Q: The target is translation initiation factor IF-2 from Aurantimonadaceae, possibly just one domain of it: MAKGIDSAIDSVSERVEGICEFLHELDSGKPVDEQALKTAVHDCANVSQSMKSLKRVAERLESQRKPSK

The starting design is an antibody Fv: VH: QVQLQESGPGLVKPSETLSLTCTVSGYSISGRRLWGWIRQPPGKGLEWIGSIRYGVSADYNPSLKTRVTISVDTSKNQFSLKLSSVTAADTAVYYCARIQSLEGVDPDLITYIVDIWGQGTMVTVSS VL: QSALTQPPSASGSPGQSVTISCTGTSSDIGGGYDVSWYQQHPGKAPKLMIYETDFRASGVPDRFSGSKSGNTASLTVSGLQAEDEADYYCSSTDDSDNIVFGGGTKLTVL

Predicted structure:
Amino acid sequence: MAKGIDSAIDSVSERVEGICEFLHELDSGKPVDEQALKTAVHDCANVSQSMKSLKRVAERLESQRKPSK
Amino acid sequence: QVQLQESGPGLVKPSETLSLTCTVSGYSISGRRLWGWIRQPPGKGLEWIGSIRYGVSADYNPSLKTRVTISVDTSKNQFSLKLSSVTAADTAVYYCARIQSLEGVDPDLITYIVDIWGQGTMVTVSS
Amino acid sequence: QSALTQPPSASGSPGQSVTISCTGTSSDIGGGYDVSWYQQHPGKAPKLMIYETDFRASGVPDRFSGSKSGNTASLTVSGLQAEDEADYYCSSTDDSDNIVFGGGTKLTVL
Repeated sequence: MAKGIDSAIDSVSERVEGICEFLHELDSGKPVDEQALKTAVHDCANVSQSMKSLKRVAERLESQRKPSK
Repeated sequence: QVQLQESGPGLVKPSETLSLTCTVSGYSISGRRLWGWIRQPPGKGLEWIGSIRYGVSADYNPSLKTRVTISVDTSKNQFSLKLSSVTAADTAVYYCARIQSLEGVDPDLITYIVDIWGQGTMVTVSS
Repeated sequence: QSALTQPPSASGSPGQSVTISCTGTSSDIGGGYDVSWYQQHPGKAPKLMIYETDFRASGVPDRFSGSKSGNTASLTVSGLQAEDEADYYCSSTDDSDNIVFGGGTKLTVL
């Protein structure tokens, strides 16, 4: 079950790992694989969106844990 | 290049334990991806058996859960399947798999995909 | 006993379009879980074609497209070619974190 913020963070981390692997290949001087680039761009957009959604969930949970402060 | 290769006996007697190993090359098995087994009986469809992330307990298909164990051996960069008490219904091609978890628009909705498949190994359960 | 329902077969002539459906329940596709599609040629392992419902995997031609609405996902193959003749499986995740597959569709190119 994909429950709670920890599972979502793990999933986003997997997506970031893929982006980093692509960047490592570029840094090694290999020719740009255009389909790998498209995937990396897609993953970056999803990471950005997921981080915004996770921030909203974290803020809600924090307000529930600290209702008077 | 990441490659997955199944190995193990192709013939298993009824009531015994089916035991398979998947050797992973080009990627550390202790990385963030999940490792799984999927089977396909001859002429039939695909069935997920179970998955494991290194350092976390495995998840299993409820229909098989009482008979299945998946484990990881980091020193050999391998993971394994044990399926106990086999019958003819367990005859299938067995695939090992690398599985990625993906968050959706709703981050509570995690979907799993198989991004890399092994070549598959046929296991026949026969007297 | 597939968790997701697919037609057992589909066909089209070269250059035509074919759509393969994949119907689940409110506990998987209908609950908001994404869909992936796998192509399997005879004697070969499956290959990931589409994931996140509509995103093509690396190396997959743009004539393959995916969508979903409600409990049903669709794979559309346009500009059919002979090499598209294969079995196609949809997959999703349910609210118990099980990976579930459709029963498969045999696509024939006439």

How does it sit on the target?

A: All structures and outcomes here are computed predictions, with no experiment behind them. Numbering is sequential along each chain.

The site is mostly helical. Heavy-chain CDR-H3 lies across target A8 to R15 and S50 to L54, while heavy-chain R33 and R53 form salt bridges with target E17 and E14, respectively. Light-chain CDR-L2 meets target R15, T39 and H42.

Q: The first step is heavy-chain I110Q with light-chain Y51Q. The isoleucine rests against target A8, and the tyrosine grazes target T39 and H42. What happens?

A: The variant scores below its parent, the starting design, and cannot be placed reliably. Losing nonpolar surface may hurt, but either edit could be responsible.

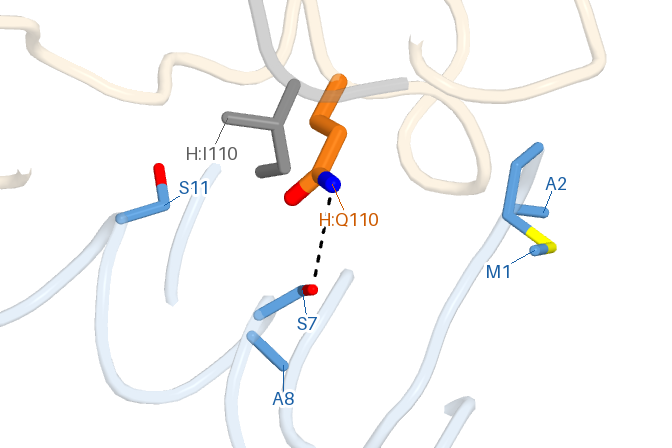
Heavy-chain I110Q, with the old side chain gray, the new one orange, and target residues including S7, A8 and S11 blue. Here and below, any dashes link polar atoms that lie close in one sampled model; the description keeps to bonds found in a majority of the models.

Q: What about heavy-chain S101V with light-chain R56D? The serine hydrogen-bonds to target E14; the arginine has no lasting contact.

A: Predicted affinity is about unchanged, so the parent stays. The valine meets target S7, and its backbone bonds to target S11. Salt bridges to target E14 and E17 change partners, perhaps balancing the lost bonds.

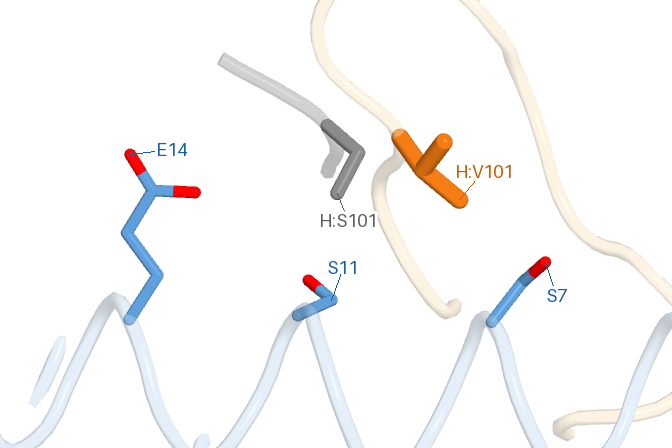
Heavy-chain S101V with target S7, S11 and E14.

Q: And heavy-chain R33K with I110L, at the salt bridge to target E17 and the contact with target A8?

A: The calculation disfavors the pair. No dependable pose emerges to explain why, though both edits are chemically conservative.

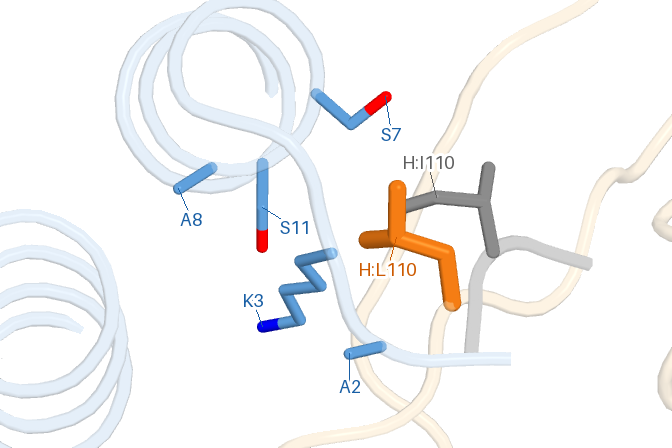
Heavy-chain I110L near target S7, A8 and S11.

Q: Next come heavy-chain L102I and light-chain T53D. The leucine brushes target S11 and R15, and the threonine has no stable contact.

A: This is a better predicted binder and becomes the parent. The isoleucine brushes the same residues and the aspartate finds no partner, so contacts don't explain the gain.

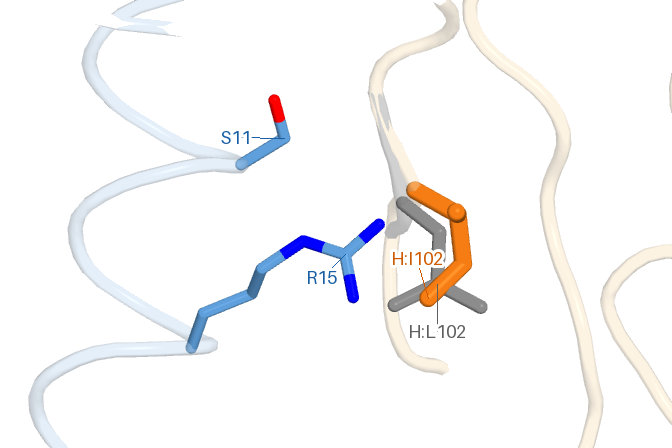
Heavy-chain L102I beside target S11 and R15.

Q: How about heavy-chain S101P with light-chain Y51F? The serine bonds to target E14 through backbone and side chain; the tyrosine skims target T39.

A: Predicted affinity is far lower, and the pose is uncertain. Proline lacks both a hydroxyl and a backbone NH. Valine was tolerated here, so the backbone is the likelier problem, though the light-chain edit may contribute.

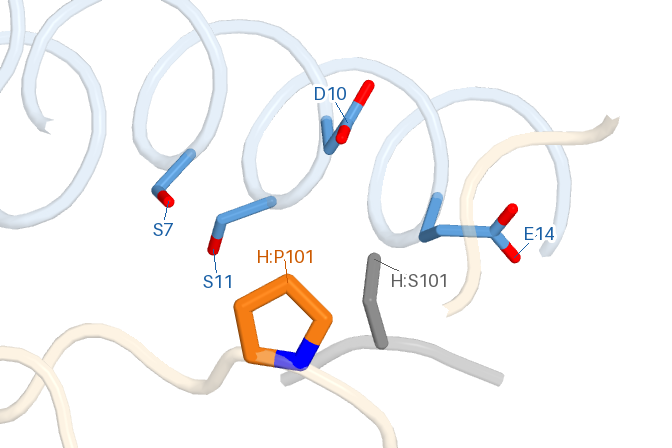
Heavy-chain S101P with target S7, D10, S11 and E14.

Q: Now heavy-chain E103F and V105D. The glutamate pairs with target R15, hydrogen-bonds to target S11 and S50, and touches target V12. The valine just reaches target S53.

A: The calculation favors this pair, and both edits carry forward. The ring nestles among target A8, S11, V12, S50 and L54, while the aspartate makes backbone hydrogen bonds with target S53 and R56. Filling that partly nonpolar patch plausibly outweighs the lost salt bridge, although the edits' contributions aren't separated.

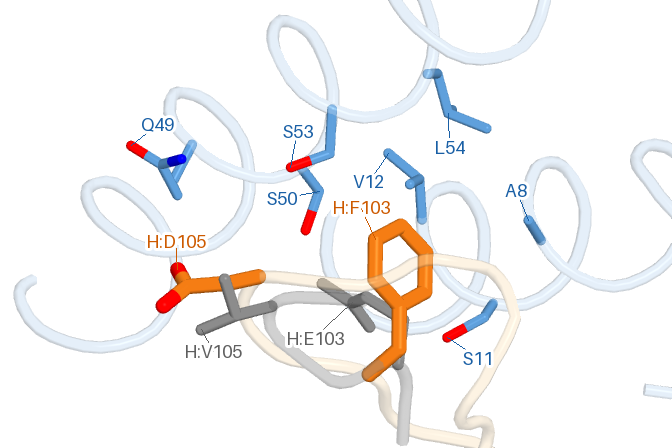
Heavy-chain E103F and V105D with target A8, V12, S50, S53 and L54.

Q: What if that ring changes through heavy-chain F103L, alongside light-chain F55H, where phenylalanine lies against target T39 and H42?

A: It scores far below the parent. Leucine keeps only target A8, and histidine only target H42. Leucine seems too small to span the patch, but both positions lose packing.

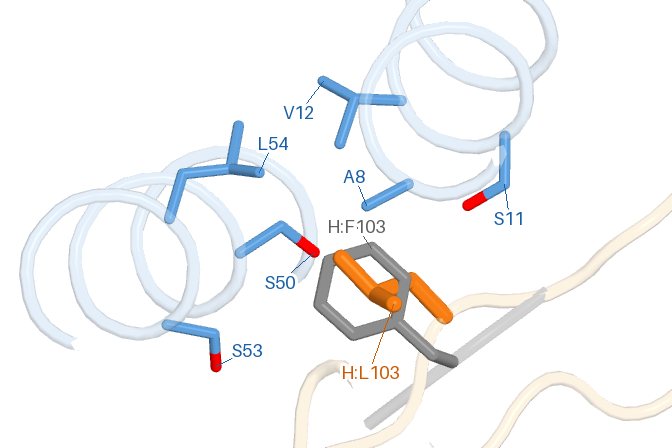
Heavy-chain F103L among target A8, V12, S50 and L54.

Q: Then heavy-chain S101P with D108K? The serine now bonds to target S11 and E14; the aspartate touches target M1 and pairs with target R60.

A: That is a much poorer predicted binder, with no trustworthy placement. Proline again may disrupt backbone bonding, and lysine could repel target R60.

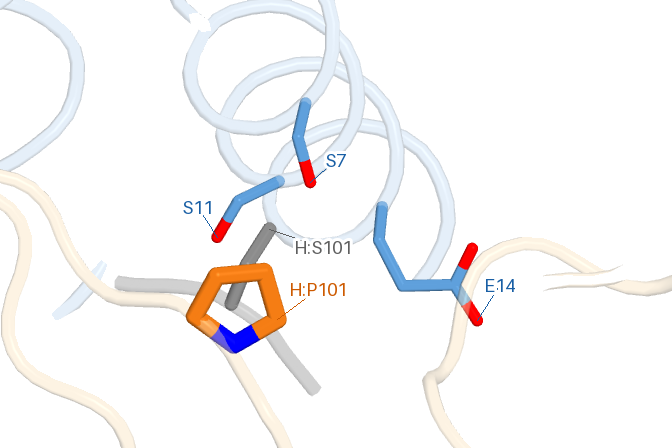
Heavy-chain S101P near target S7, S11 and E14.

Q: Consider heavy-chain R53N and G104D. The arginine forms salt bridges with target D10 and E14, and the glycine grazes target S50 and S53.

A: They are strongly disfavored by the calculation. The aspartate gains a salt bridge to target R15, but the asparagine hardly reaches target D10. The lost arginine pairings may cost more than the new one returns.

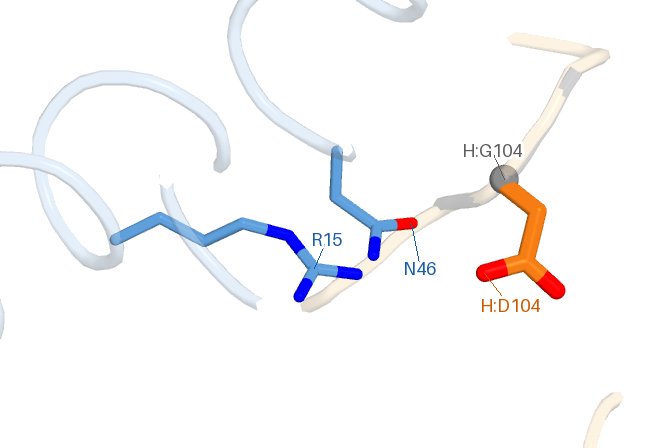
Heavy-chain G104D with target R15 and N46.

Q: What of heavy-chain I99F and L109N? The isoleucine brushes target E14, while the leucine has no persistent contact.

A: The variant scores level with the parent, which is retained. Neither new side chain engages the target steadily, probably explaining the indifference.

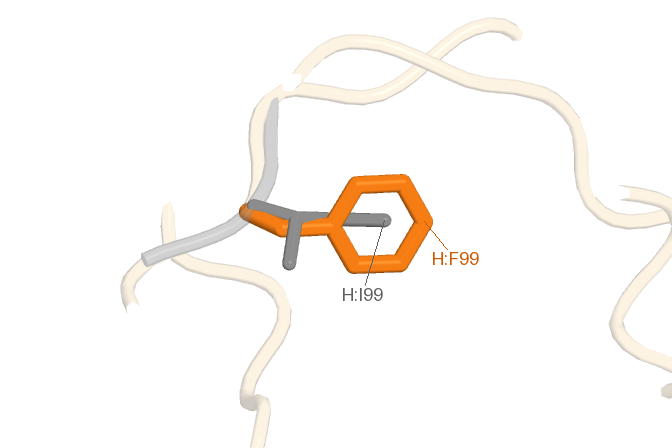
Heavy-chain I99F, with no target residue near enough to draw.

Q: Suppose heavy-chain R33K joins F103L. The arginine touches target E14 and pairs with target E17; the ring spans target A8, V12 and L54.

A: Predicted affinity is much lower. Lysine loses the salt bridge, and leucine touches only target A8 and S53. Both losses could matter, and keeping a positive charge evidently doesn't guarantee keeping its partner.

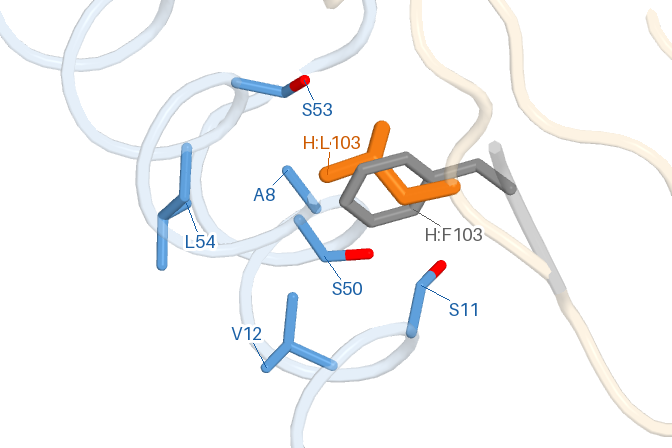
Heavy-chain F103L with target A8, V12, S53 and L54.

Q: And heavy-chain Y27F with I102T? The tyrosine hydrogen-bonds to target E17, and the isoleucine skims target S11 and R15.

A: Together they score far below the parent. Phenylalanine contacts target E21 instead, and threonine bonds to target R15. The missing tyrosine hydroxyl or the smaller, polar threonine could be responsible.

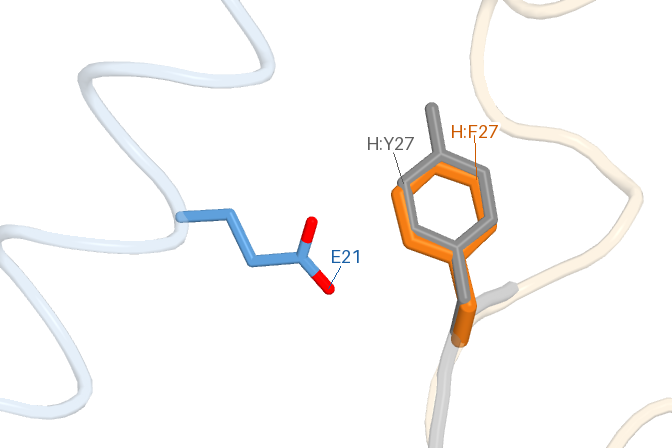
Heavy-chain Y27F near target E21, with the old binder laid onto the new pose.

Q: Next are heavy-chain R53V and I110F, replacing the arginine paired with target D10 and E14 and the isoleucine now against target S7.

A: The calculation heavily disfavors them and settles on no reliable pose. Valine cannot form those salt bridges, and the ring may crowd its surroundings, but both explanations are inferences.

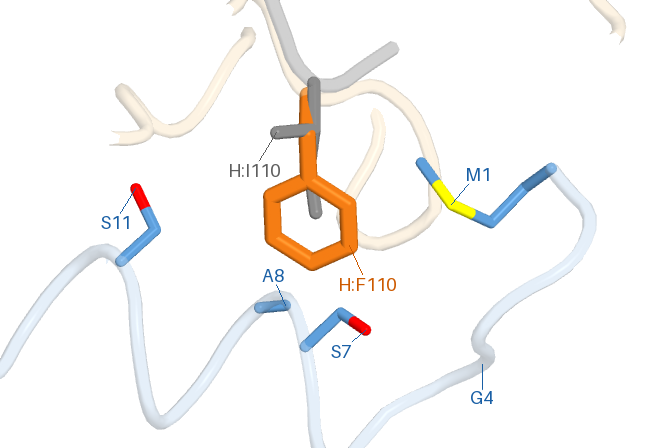
Heavy-chain I110F near target G4, S7 and A8, with the variant laid onto the earlier pose.

Q: How do heavy-chain D59Y and light-chain F55H fare? The aspartate pairs with target K3; the phenylalanine covers target T39 and H42.

A: They give a poorer predicted binder. Tyrosine holds no steady contact, and histidine again loses target T39. Either loss might account for it.

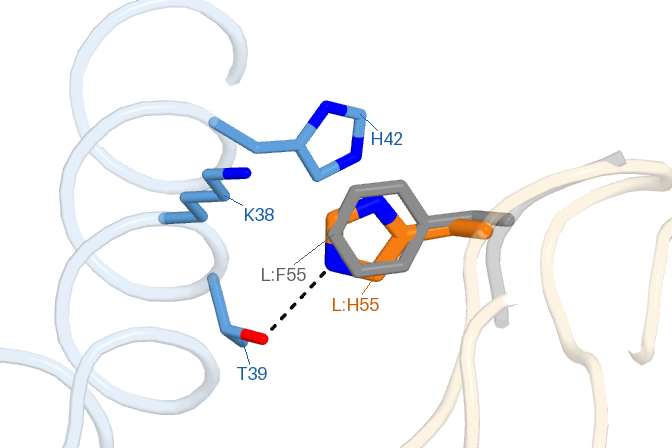
Light-chain F55H beside target K38, T39 and H42.

Q: What about heavy-chain R33K with P107G? The arginine engages target E14 and E17, and the proline rests on target S53 and V57.

A: Predicted affinity falls sharply, and the placement is unresolved. Glycine may loosen the loop and remove packing. Every variant with this lysine has scored lower, though always with another edit present.

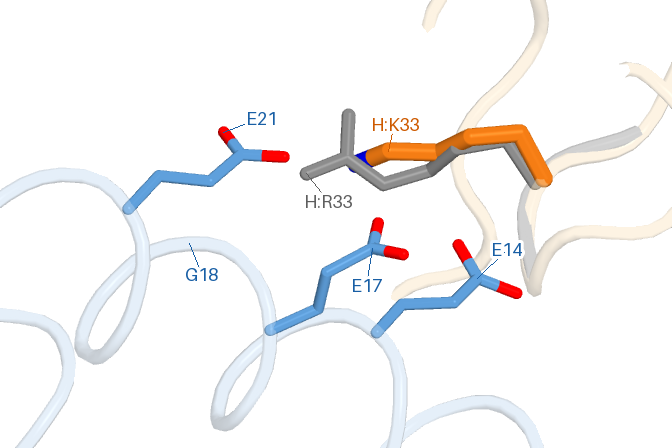
Heavy-chain R33K near target E14, E17 and E21, with the variant laid onto the earlier pose.

Q: Then heavy-chain Q100N with light-chain F55T? The glutamine lies against target E14, the phenylalanine against target T39 and H42.

A: This is a far poorer predicted binder. Asparagine scarcely reaches target E14, and threonine retains only target H42. Both seem too short to preserve the packing.

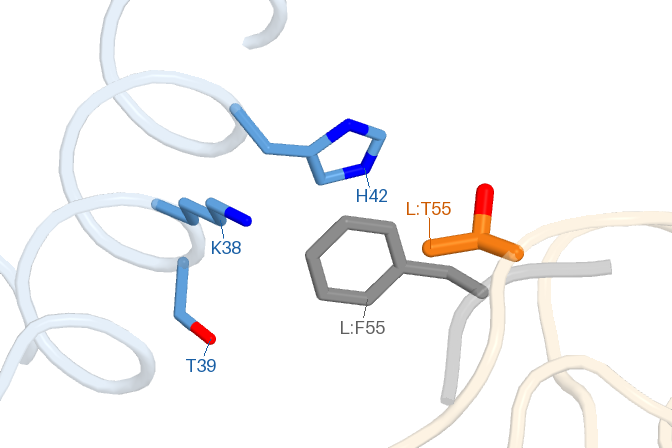
Light-chain F55T with target K38, T39 and H42.

Q: Now heavy-chain I102L and G104V. The isoleucine lightly touches target S11 and R15, the glycine target S50 and S53.

A: Predicted affinity is higher, making this the new parent. The restored leucine makes a backbone hydrogen bond with target S11. Valine sits against target N46 and Q49 and adds a backbone bond with target S53, while light-chain E52 gains a bond to target N46. Valine may fill space that glycine left empty, though its effect isn't isolated.

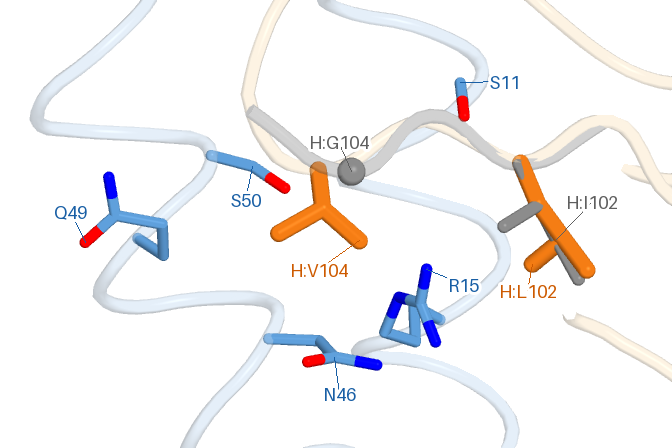
Heavy-chain G104V and I102L with target S11, R15, N46 and Q49.

Q: And heavy-chain Y27R with D115E? The tyrosine bonds to target E17; the aspartate has no regular contact.

A: The variant scores about the same, so the parent stays. The new arginine and heavy-chain R33 and R98 pair with target E21, while the new glutamate sits near that same negative charge. Gains and losses may cancel, and the tyrosine's bond appears replaceable.

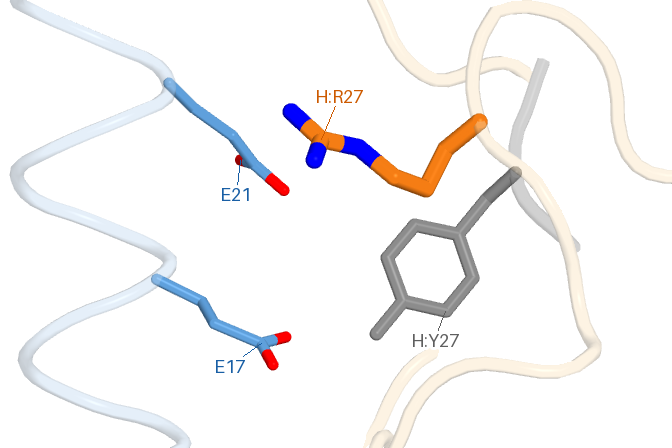
Heavy-chain Y27R with target E17 and E21.

Q: Which design comes out best overall?

A: The one carrying heavy-chain E103F, G104V and V105D plus light-chain T53D. It scores far above the start, with a confidently modelled interface: VH: QVQLQESGPGLVKPSETLSLTCTVSGYSISGRRLWGWIRQPPGKGLEWIGSIRYGVSADYNPSLKTRVTISVDTSKNQFSLKLSSVTAADTAVYYCARIQSLFVDDPDLITYIVDIWGQGTMVTVSS VL: QSALTQPPSASGSPGQSVTISCTGTSSDIGGGYDVSWYQQHPGKAPKLMIYEDDFRASGVPDRFSGSKSGNTASLTVSGLQAEDEADYYCSSTDDSDNIVFGGGTKLTVL

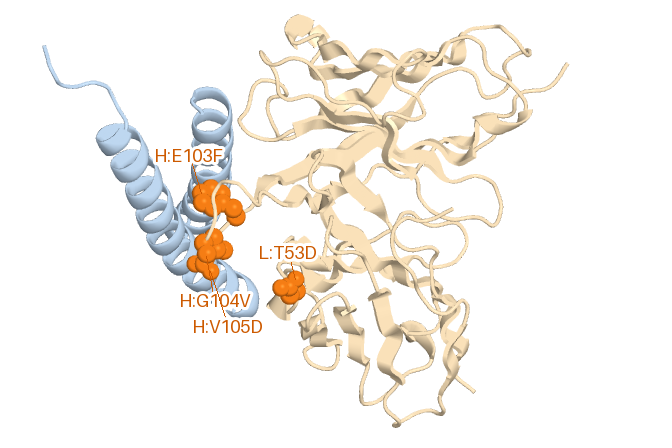
The final complex, with the target pale blue, the binder pale orange and side chains differing from the start as orange spheres.

Q: So what does this target want from a binder?

A: Edits came in pairs, so individual preferences are inferred. On the heavy chain, the predictions favor a large aromatic at 103 among target A8, V12 and L54, a compact nonpolar residue at 104 against target N46 and Q49, and aspartate at 105 bonding to target Q49. Backbone hydrogen bonds from heavy-chain 101 through 105 support that loop.

They also favor heavy-chain arginines at 33 and 53 facing acidic target D10, E14 and E17, and a side chain at heavy-chain 27 that can bond to a target glutamate. Light-chain F55 covers target T39 and H42, and light-chain E52 pairs with target R15.

The predictions argue against proline at heavy-chain 101, replacing those arginines, or shrinking either phenylalanine. Variants altering heavy-chain Q100, P107, D108 or I110, or light-chain Y51, also score lower, whereas heavy-chain 99 and 109 appear tolerant.